Substitutions in a nanobody directed at the toxin RelE1

Target, Brevundimonas toxin RelE1: MNYRVRLLPPARSDLIRVSNFLAEVSPGAALRAADVLDKALRTLAMFPERAPKNRIGGRDMIVRFGQAGYVIRYRVVGADVIVTRIFHTLEDRSA

Starting nanobody, numbered sequentially along the chain: QVQLQQSGGGLVQAGGSLRLSCAASGRIFIPIVVGWFRQAPGKEREFVGGIRLSDGTTTYADSVRGRFTISRDDAKATVYLQMNSLKPEDTAVYYCATFIIGVDLRDERWYLIWGQGTQVTVSS

Backbone model:
């Protein structure tokens, strides 16, 4: 029933980076963003095929937060949800 | 960087109580999950209990359910483990751990920041 969610090292670093950036501007917003991301990851443990496939063989889940948001990039392998990256949506535009 | 300061361990007679403290210091991470783990000599580290700070959800290992309780003091950025009805089998080094996100409170791999451990010894 439930999948095991794992963060690869790059995704863990991404998460720390996006959380630190927001916390320096608004600790309250950082807490709310972390809560939104946590809930999104828990949803993937139950419904990992909810997000559409991307062009590189994985899936991108869009997580809205304010006027922007985050992209959780992941793959489903057996009973595991392997999170490979976490982006802020504005980062995607600058890349 | 968030750092965890543990306190409250020691020696106690069987049937007694102890309260462990886990205080976060430093800046930047706003933790959402806090877990307690323990490791007895010659054994693997095991989950004791955890709390998701965002909604107050707690979960406990079967071996401690009903005897141990996790509480929090948000003003002090501190989480407590109240251990009642202690048994010799509870003798271990206790660790608190935290991270900004944690899907599975029982899975130690979700916790990035770890305290250095506090010895609890329960004598017969």
């Amino acid at each position: 029933m439930n999948y095991r969610v794992r963060l690869l090292p790059p995704a863990r670093s991404d998460l720390i980076r996006v959380s630190n950036f927001l916390a320096e501007v608004s600790p309250g917003a950082a807490l709310r963003a972390a809560d939104v991301l946590d809930k999104a990851l828990r949803t993937l443990a139950m419904f990992p095929e909810r997000a559409p496939k991307n062009r590189i063989g994985g899936r991108d889940m869009i997580v809205r937060f304010g006027q922007a948001g985050y992209v959780i990039r992941y793959r489903v392998v057996g009973a595991d949800v392997i999170v490979t990256r976490i982006f802020h949506t504005l980062e995607d535009r600058s890349a | 960087q968030v750092q965890l300061q543990q306190s409250g361990g020691g020696l106690v007679q069987a049937g007694g109580s102890l309260r462990l403290s886990c205080a976060a210091s430093g800046r930047i991470f706003i933790p959402i999950v806090v877990g307690w783990f323990r490791q007895a000599p010659g054994k693997e580290r095991e989950f004791v209990g955890g709390i998701r700070l965002s909604d107050g959800t707690t979960t406990y290992a079967d071996s401690v359910r009903g005897r141990f309780t996790i509480s929090r003091d948000d003003a002090k950025a501190t989480v407590y483990l109240q251990m009642n009805s202690l048994k010799p089998e509870d003798t271990a080094v206790y660790y608190c751990a935290t991270f900004i996100i944690g899907v599975d409170l029982r899975d130690e791999r979700w916790y990035l920041i770890w305290g250095q451990g506090t010895q609890v010894t329960v004598s017969s």

All structures and binding effects described here came from computation rather than measurement.

Design 1. Per the model, binding after S54→R in CDR2 moved downward relative to the parent (the best design so far, here the starting nanobody). The serine had lain against helical target residue D35 and hydrogen-bonded to it. Arginine could in principle pair with an aspartate, but no reliable complex was predicted, perhaps because so long a side chain did not fit a site suited to a short one. S54 was kept.

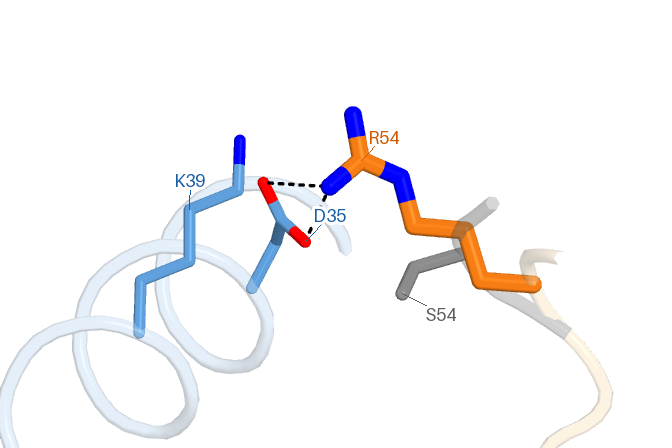
S54→R near target D35 and K39, with the old side chain in gray, the new one in orange and target residues in blue. Dashes in these pictures mark polar contacts in a single prediction; a bond that most other predictions lack is treated as absent in the text.

Design 2. V103→E in CDR3 appeared highly detrimental to predicted binding. The valine had rested between V5, on a target strand, and L41 and R42, on a target helix. The variant could not be placed on the target with confidence. Burying a carboxylate beside nonpolar side chains probably cost more than any attraction to R42 could repay, and V103 was retained.

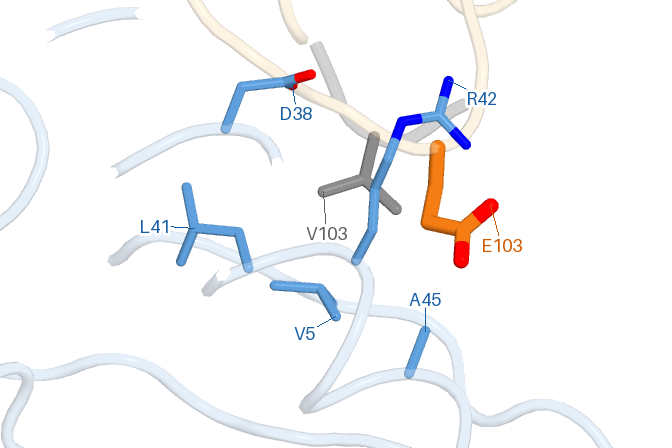
V103→E with target V5, L41 and R42.

Design 3. One would expect the V103→N variant to bind the target much more weakly than the parent. Asparagine is uncharged and closer to valine in size, yet the binding mode was again uncertain. This suggested that polarity alone was enough to disturb the contact with target V5, L41 and R42. The parent was unchanged.

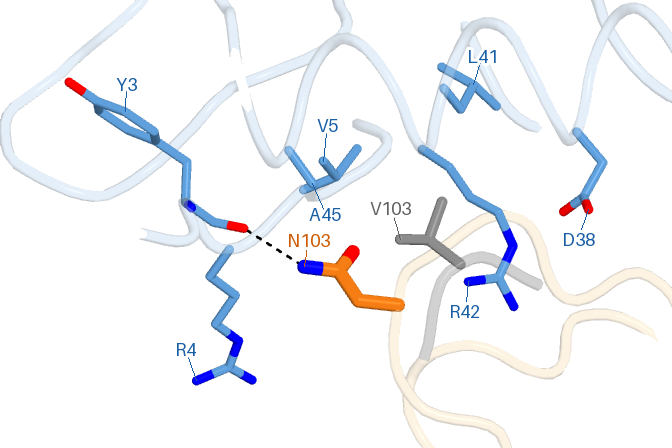
V103→N with target V5, L41 and R42.

Design 4. With L112→F in CDR3, predicted binding improved greatly over the parent. The leucine had only grazed target R12 and I16, whereas the phenylalanine lay against R12, plausibly because a broad aromatic ring makes a good partner for an arginine side chain. Elsewhere, binder W110 gained a hydrogen bond to the backbone of target V5, and binder I101 exchanged target L37 and L41 for A34. Binder R109 lost a backbone hydrogen bond with target R12. The gain may therefore have involved a resettling of the loop as well as the ring itself. This design became the parent.

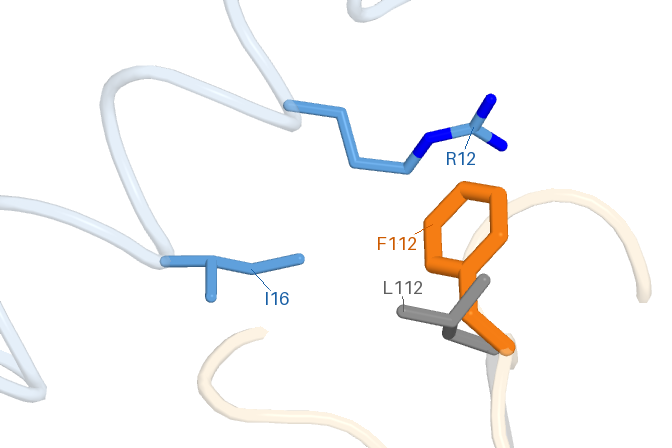
L112→F with target R12 and I16.

Design 5. For the I30→G variant, altered in CDR1, the computed affinity declined sharply. The isoleucine had covered target P27 and L31, while glycine kept only a glancing contact with L31. Binder F29 reached target A23, but binder I32 and I100 lost their contacts with target D38 and S19, respectively. Removing the side chain presumably uncovered a nonpolar patch and may also have loosened the loop. I30 was kept.

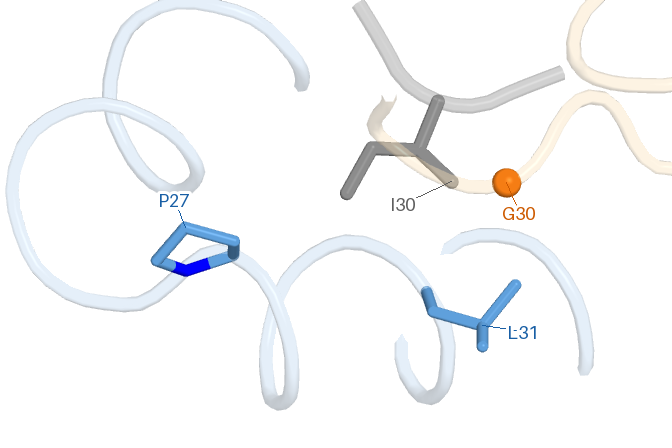
I30→G with target P27 and L31.

Design 6. In predicted binding, the I100→Q variant was severely impaired. This CDR3 isoleucine had contacted L15, I16 and S19 along a target helix. Glutamine stayed against L15 and formed a hydrogen bond to S19, but gave up I16. Binder I101 shifted from target A34 back to L37 and L41, and binder I32 lost target D38. The new hydrogen bond was apparently poor compensation for the lost hydrophobic cover, and the substitution was discarded.

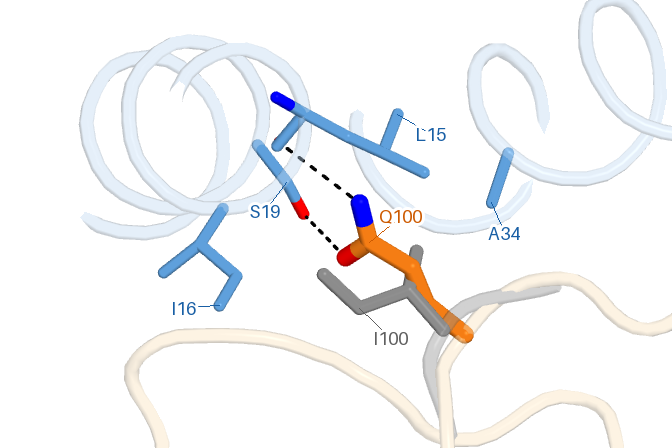
I100→Q with target L15, I16 and S19.

Design 7. After S54→T, modelled binding moved upward relative to the parent. Threonine preserved the serine's contact and hydrogen bond with target D35 and also reached target L31, although binder I30 lost its contact with target P27. The likely advantage was the added methyl group, which offered nonpolar surface to the leucine while leaving a hydroxyl for the aspartate. This design became the parent, carrying T54 and F112.

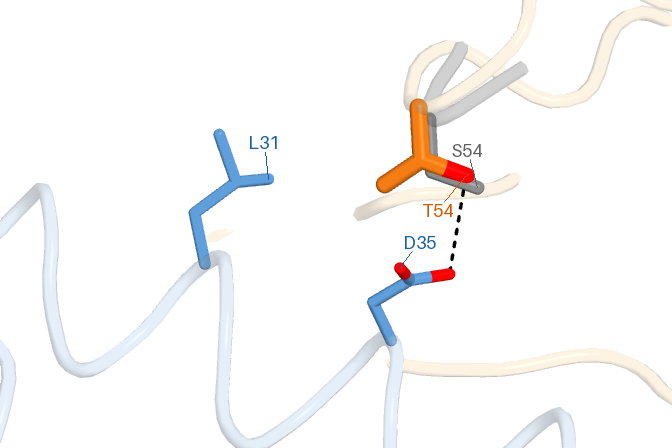
S54→T with target L31 and D35.

Design 8. Together, T54→H and F112→G appeared very detrimental to predicted binding. The first replaced the threonine that engaged target L31 and D35 with a bulkier ring, and the second removed the side chain that lay against target R12. No dependable binding geometry emerged. Either change could have been responsible, since both disturbed positions where earlier substitutions had helped. Neither was carried forward.

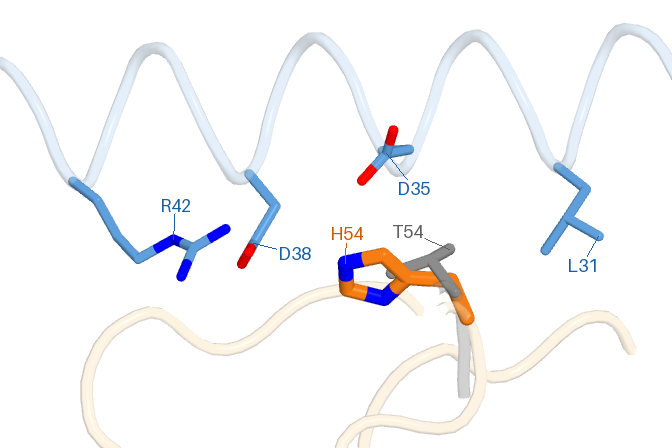
T54→H, one of the paired substitutions, with target L31, D35, D38 and R42.

Design 9. A variant combining R27→H in CDR1 with W110→F in CDR3 would be expected to bind far more weakly than the parent. Binder R27 had formed a salt bridge with target E24, which a mostly neutral histidine would be unlikely to sustain. Binder W110 had lain against strand residues V5 and L7 of the target and hydrogen-bonded to the V5 backbone; phenylalanine is smaller and has no side-chain donor. The model did not settle on a convincing complex, and the two effects could not be separated. R27 and W110 were retained.

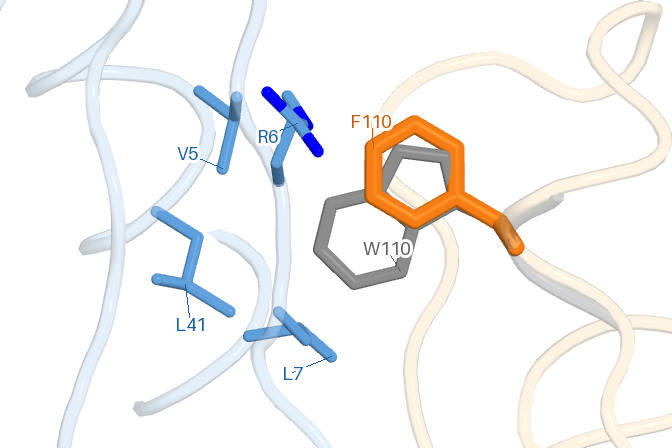
W110→F, one of the paired substitutions, with target V5, R6, L7 and L41.

Design 10. With I28→Y and I32→R, both in CDR1, predicted binding deteriorated markedly. I28 had only brushed target N20 and A23, and the tyrosine made no consistent contact. I32 had rested on target A34 and D38, whereas the arginine formed a salt bridge with target D35. The nanobody shifted on the target: binder T54 lost D35, including the hydrogen bond, and binder F99 lost R12. New contacts from binder I101, R109 and W110, to target L37, R12 and L41 respectively, did not make up the difference. The arginine may have competed with T54 for D35, although the tyrosine could also have contributed. The pair was discarded.

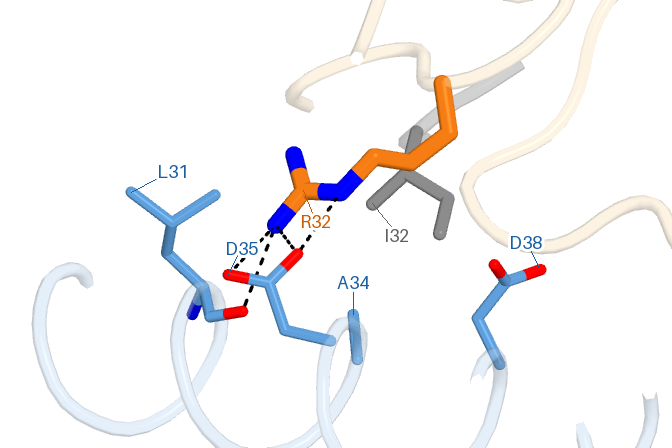
I32→R, one of the paired substitutions, with target L31, A34, D35 and D38.

Design 11. For the R52→H variant, altered in CDR2, the predicted affinity declined steeply. The arginine had formed a salt bridge with target D38 and lain against target R42 despite their like charges. The shorter histidine scarcely reached either. Binder V103 lost target V5, and binder W110 lost its hydrogen bond to that residue's backbone, while binder I30 and I101 recovered earlier contacts. The salt bridge thus seemed to be worth more than any relief from repulsion by R42, and R52 was kept.

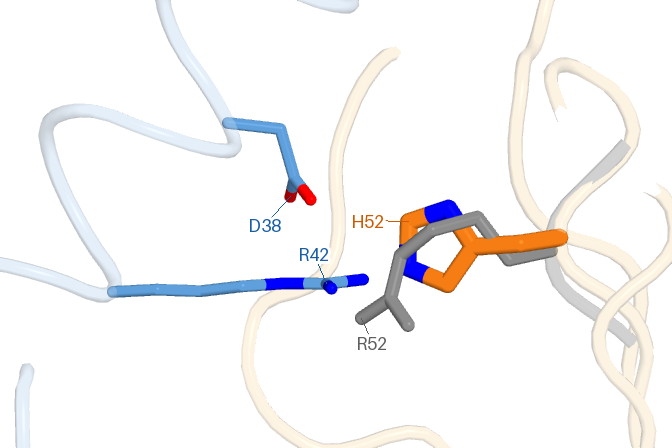
R52→H with target D38 and R42.

Design 12. The F99→Y variant was heavily impaired in modelled binding. This CDR3 phenylalanine had sat against target R12, L15 and I16, and adding a single hydroxyl left the nanobody without a well-defined position. The site may have been too tight or too nonpolar for that group, though the prediction could not show which. F99 was retained.

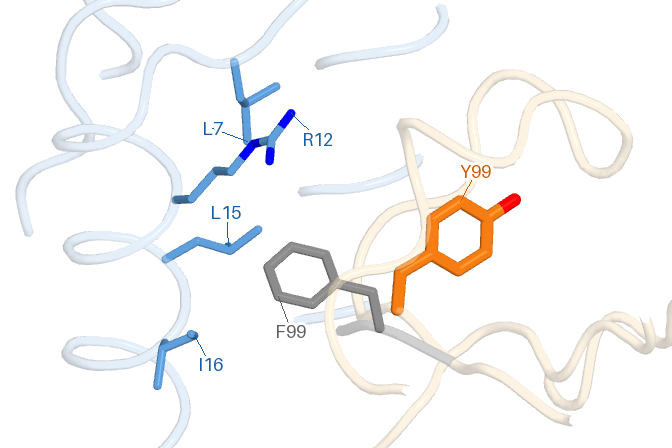
F99→Y with target L7, R12, L15 and I16.

Design 13. Per the model, V103→R sent binding far below that of the parent. No trustworthy complex was obtained once a long, positive side chain replaced the valine beside target V5, L41 and R42. Repulsion from R42 may have contributed, but acidic and neutral polar replacements had also fared badly. The simplest inference was that the site favored a compact hydrophobic residue, and V103 stayed.

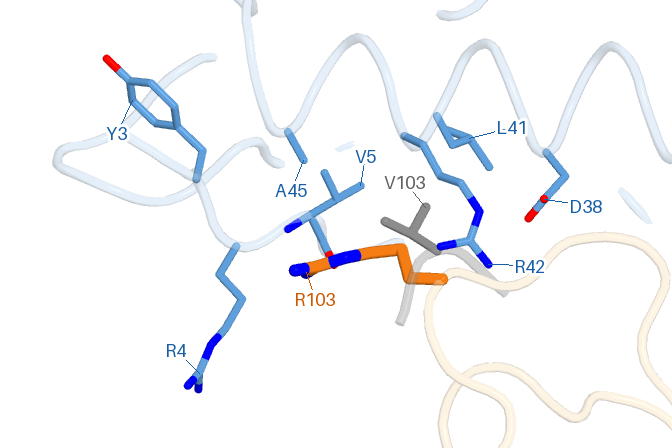
V103→R with target V5, L41 and R42.

Design 14. The combination of I28→T in CDR1 and I101→V in CDR3 appeared beneficial to predicted binding. Threonine, like the isoleucine before it, only skimmed target N20 and A23. At binder position 101, valine kept target L15 and D38 and exchanged A34 for L37 and L41. Binder I100 took up target A34, and binder F29 gained target S19. The smaller valine may have seated more comfortably between the helices, but I101 had also reached L37 and L41 in less favorable designs, so those contacts alone did not explain the gain. Neither substitution was tested alone, and both passed into the new parent.

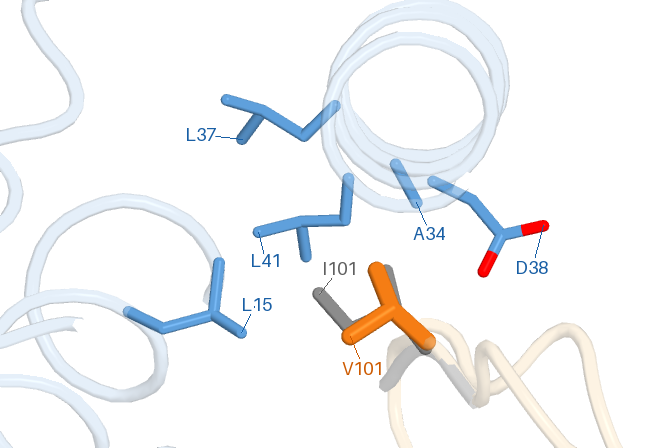
I101→V, one of the paired substitutions, with target L15, A34, L37, D38 and L41.

Design 15. One would expect the V101→D variant to bind much less tightly than the parent. The valine had been surrounded by target L15, L37, D38 and L41, and the model could not confidently dock the aspartate variant. A negative charge among leucines and next to another aspartate would probably incur both a burial penalty and repulsion. V101 was kept.

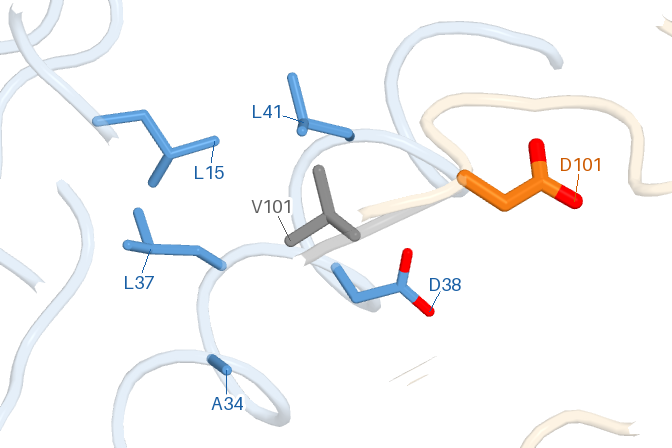
V101→D, laid onto the parent's pose, with target L15, L37, D38 and L41.

Design 16. With R109→D in CDR3, predicted binding held about steady versus the parent. The arginine had been close to the like charges of target R4 and R6. The aspartate formed a salt bridge with R4, as did binder D107, while binder F29 and I30 lost target S19 and A23, respectively. Those losses may have offset the better charge pairing, or the salt bridges may have been worth little in competition with water. The parent, with R109, was retained.

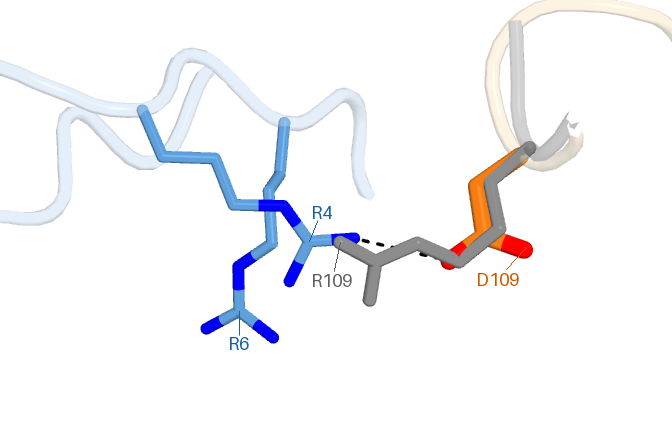
R109→D with target R4 and R6.

Design 17. For the variant carrying V101→F and W110→Y, the computed affinity declined substantially. The phenylalanine kept target L15 and L41 but reached toward strand residues V5 and L7 in place of L37 and D38. The tyrosine contacted target V5 and hydrogen-bonded to its backbone, but lacked the tryptophan's contact with L7. Binder F29 and I100 both lost target S19, and binder T54 lost its hydrogen bond to target D35. A bulky ring at 101 may have pried the interface apart, although the smaller ring at 110 could have shared the blame. Neither substitution was kept.

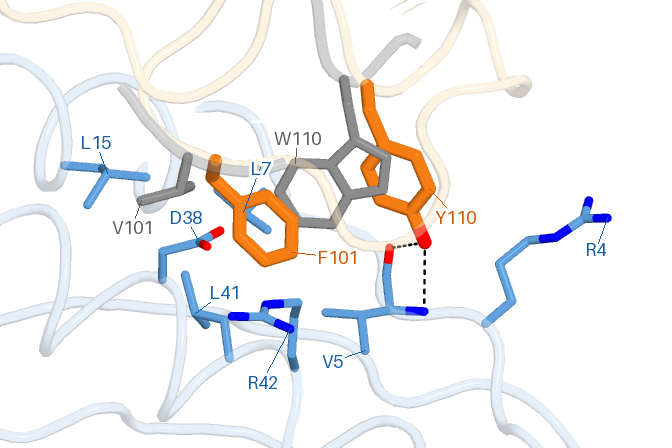
V101→F and W110→Y with target V5, L7, L15, D38 and L41.

The best design overall was design 14, which carried I28→T, S54→T, I101→V and L112→F. Its interface was modelled with confidence, and it was predicted to bind far better than the starting nanobody.

Final sequence: QVQLQQSGGGLVQAGGSLRLSCAASGRTFIPIVVGWFRQAPGKEREFVGGIRLTDGTTTYADSVRGRFTISRDDAKATVYLQMNSLKPEDTAVYYCATFIVGVDLRDERWYFIWGQGTQVTVSS

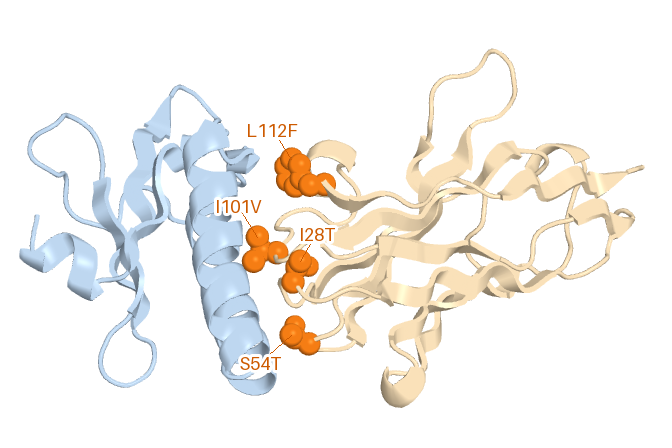
The final complex, with the target in pale blue, the binder in pale orange and side chains that differ from the start as orange spheres.

Against RelE1, the predictions favored a largely hydrophobic CDR3 spanning the target's helices and adjacent strand. Binder F99 and I100 covered target L15 and I16, and compact nonpolar side chains at 101 and 103 suited the surface formed by target V5, L15, L37 and L41. Between them, binder G102 made a backbone hydrogen bond with target D38. Phenylalanine was preferred to leucine at 112, against target R12. Tryptophan at 110 covered target V5 and L7, though it was only ever replaced alongside another change.

Outside CDR3, the predictions favored a hydrophobic side chain at binder position 30 for target L31, arginine at 52 for target D38, and a small hydroxyl-bearing residue at 54, preferably threonine, for target D35 and L31. They disfavored polar or charged replacements at 100, 101 and 103, an added hydroxyl at 99, glycine at 30, histidine at 52 and arginine at 54. Reversing the charge at 109 brought no predicted benefit, and new salt bridges or hydrogen bonds did not improve the designs that gave up nonpolar contacts to the target in making them, with the bond gained alongside L112→F an exception.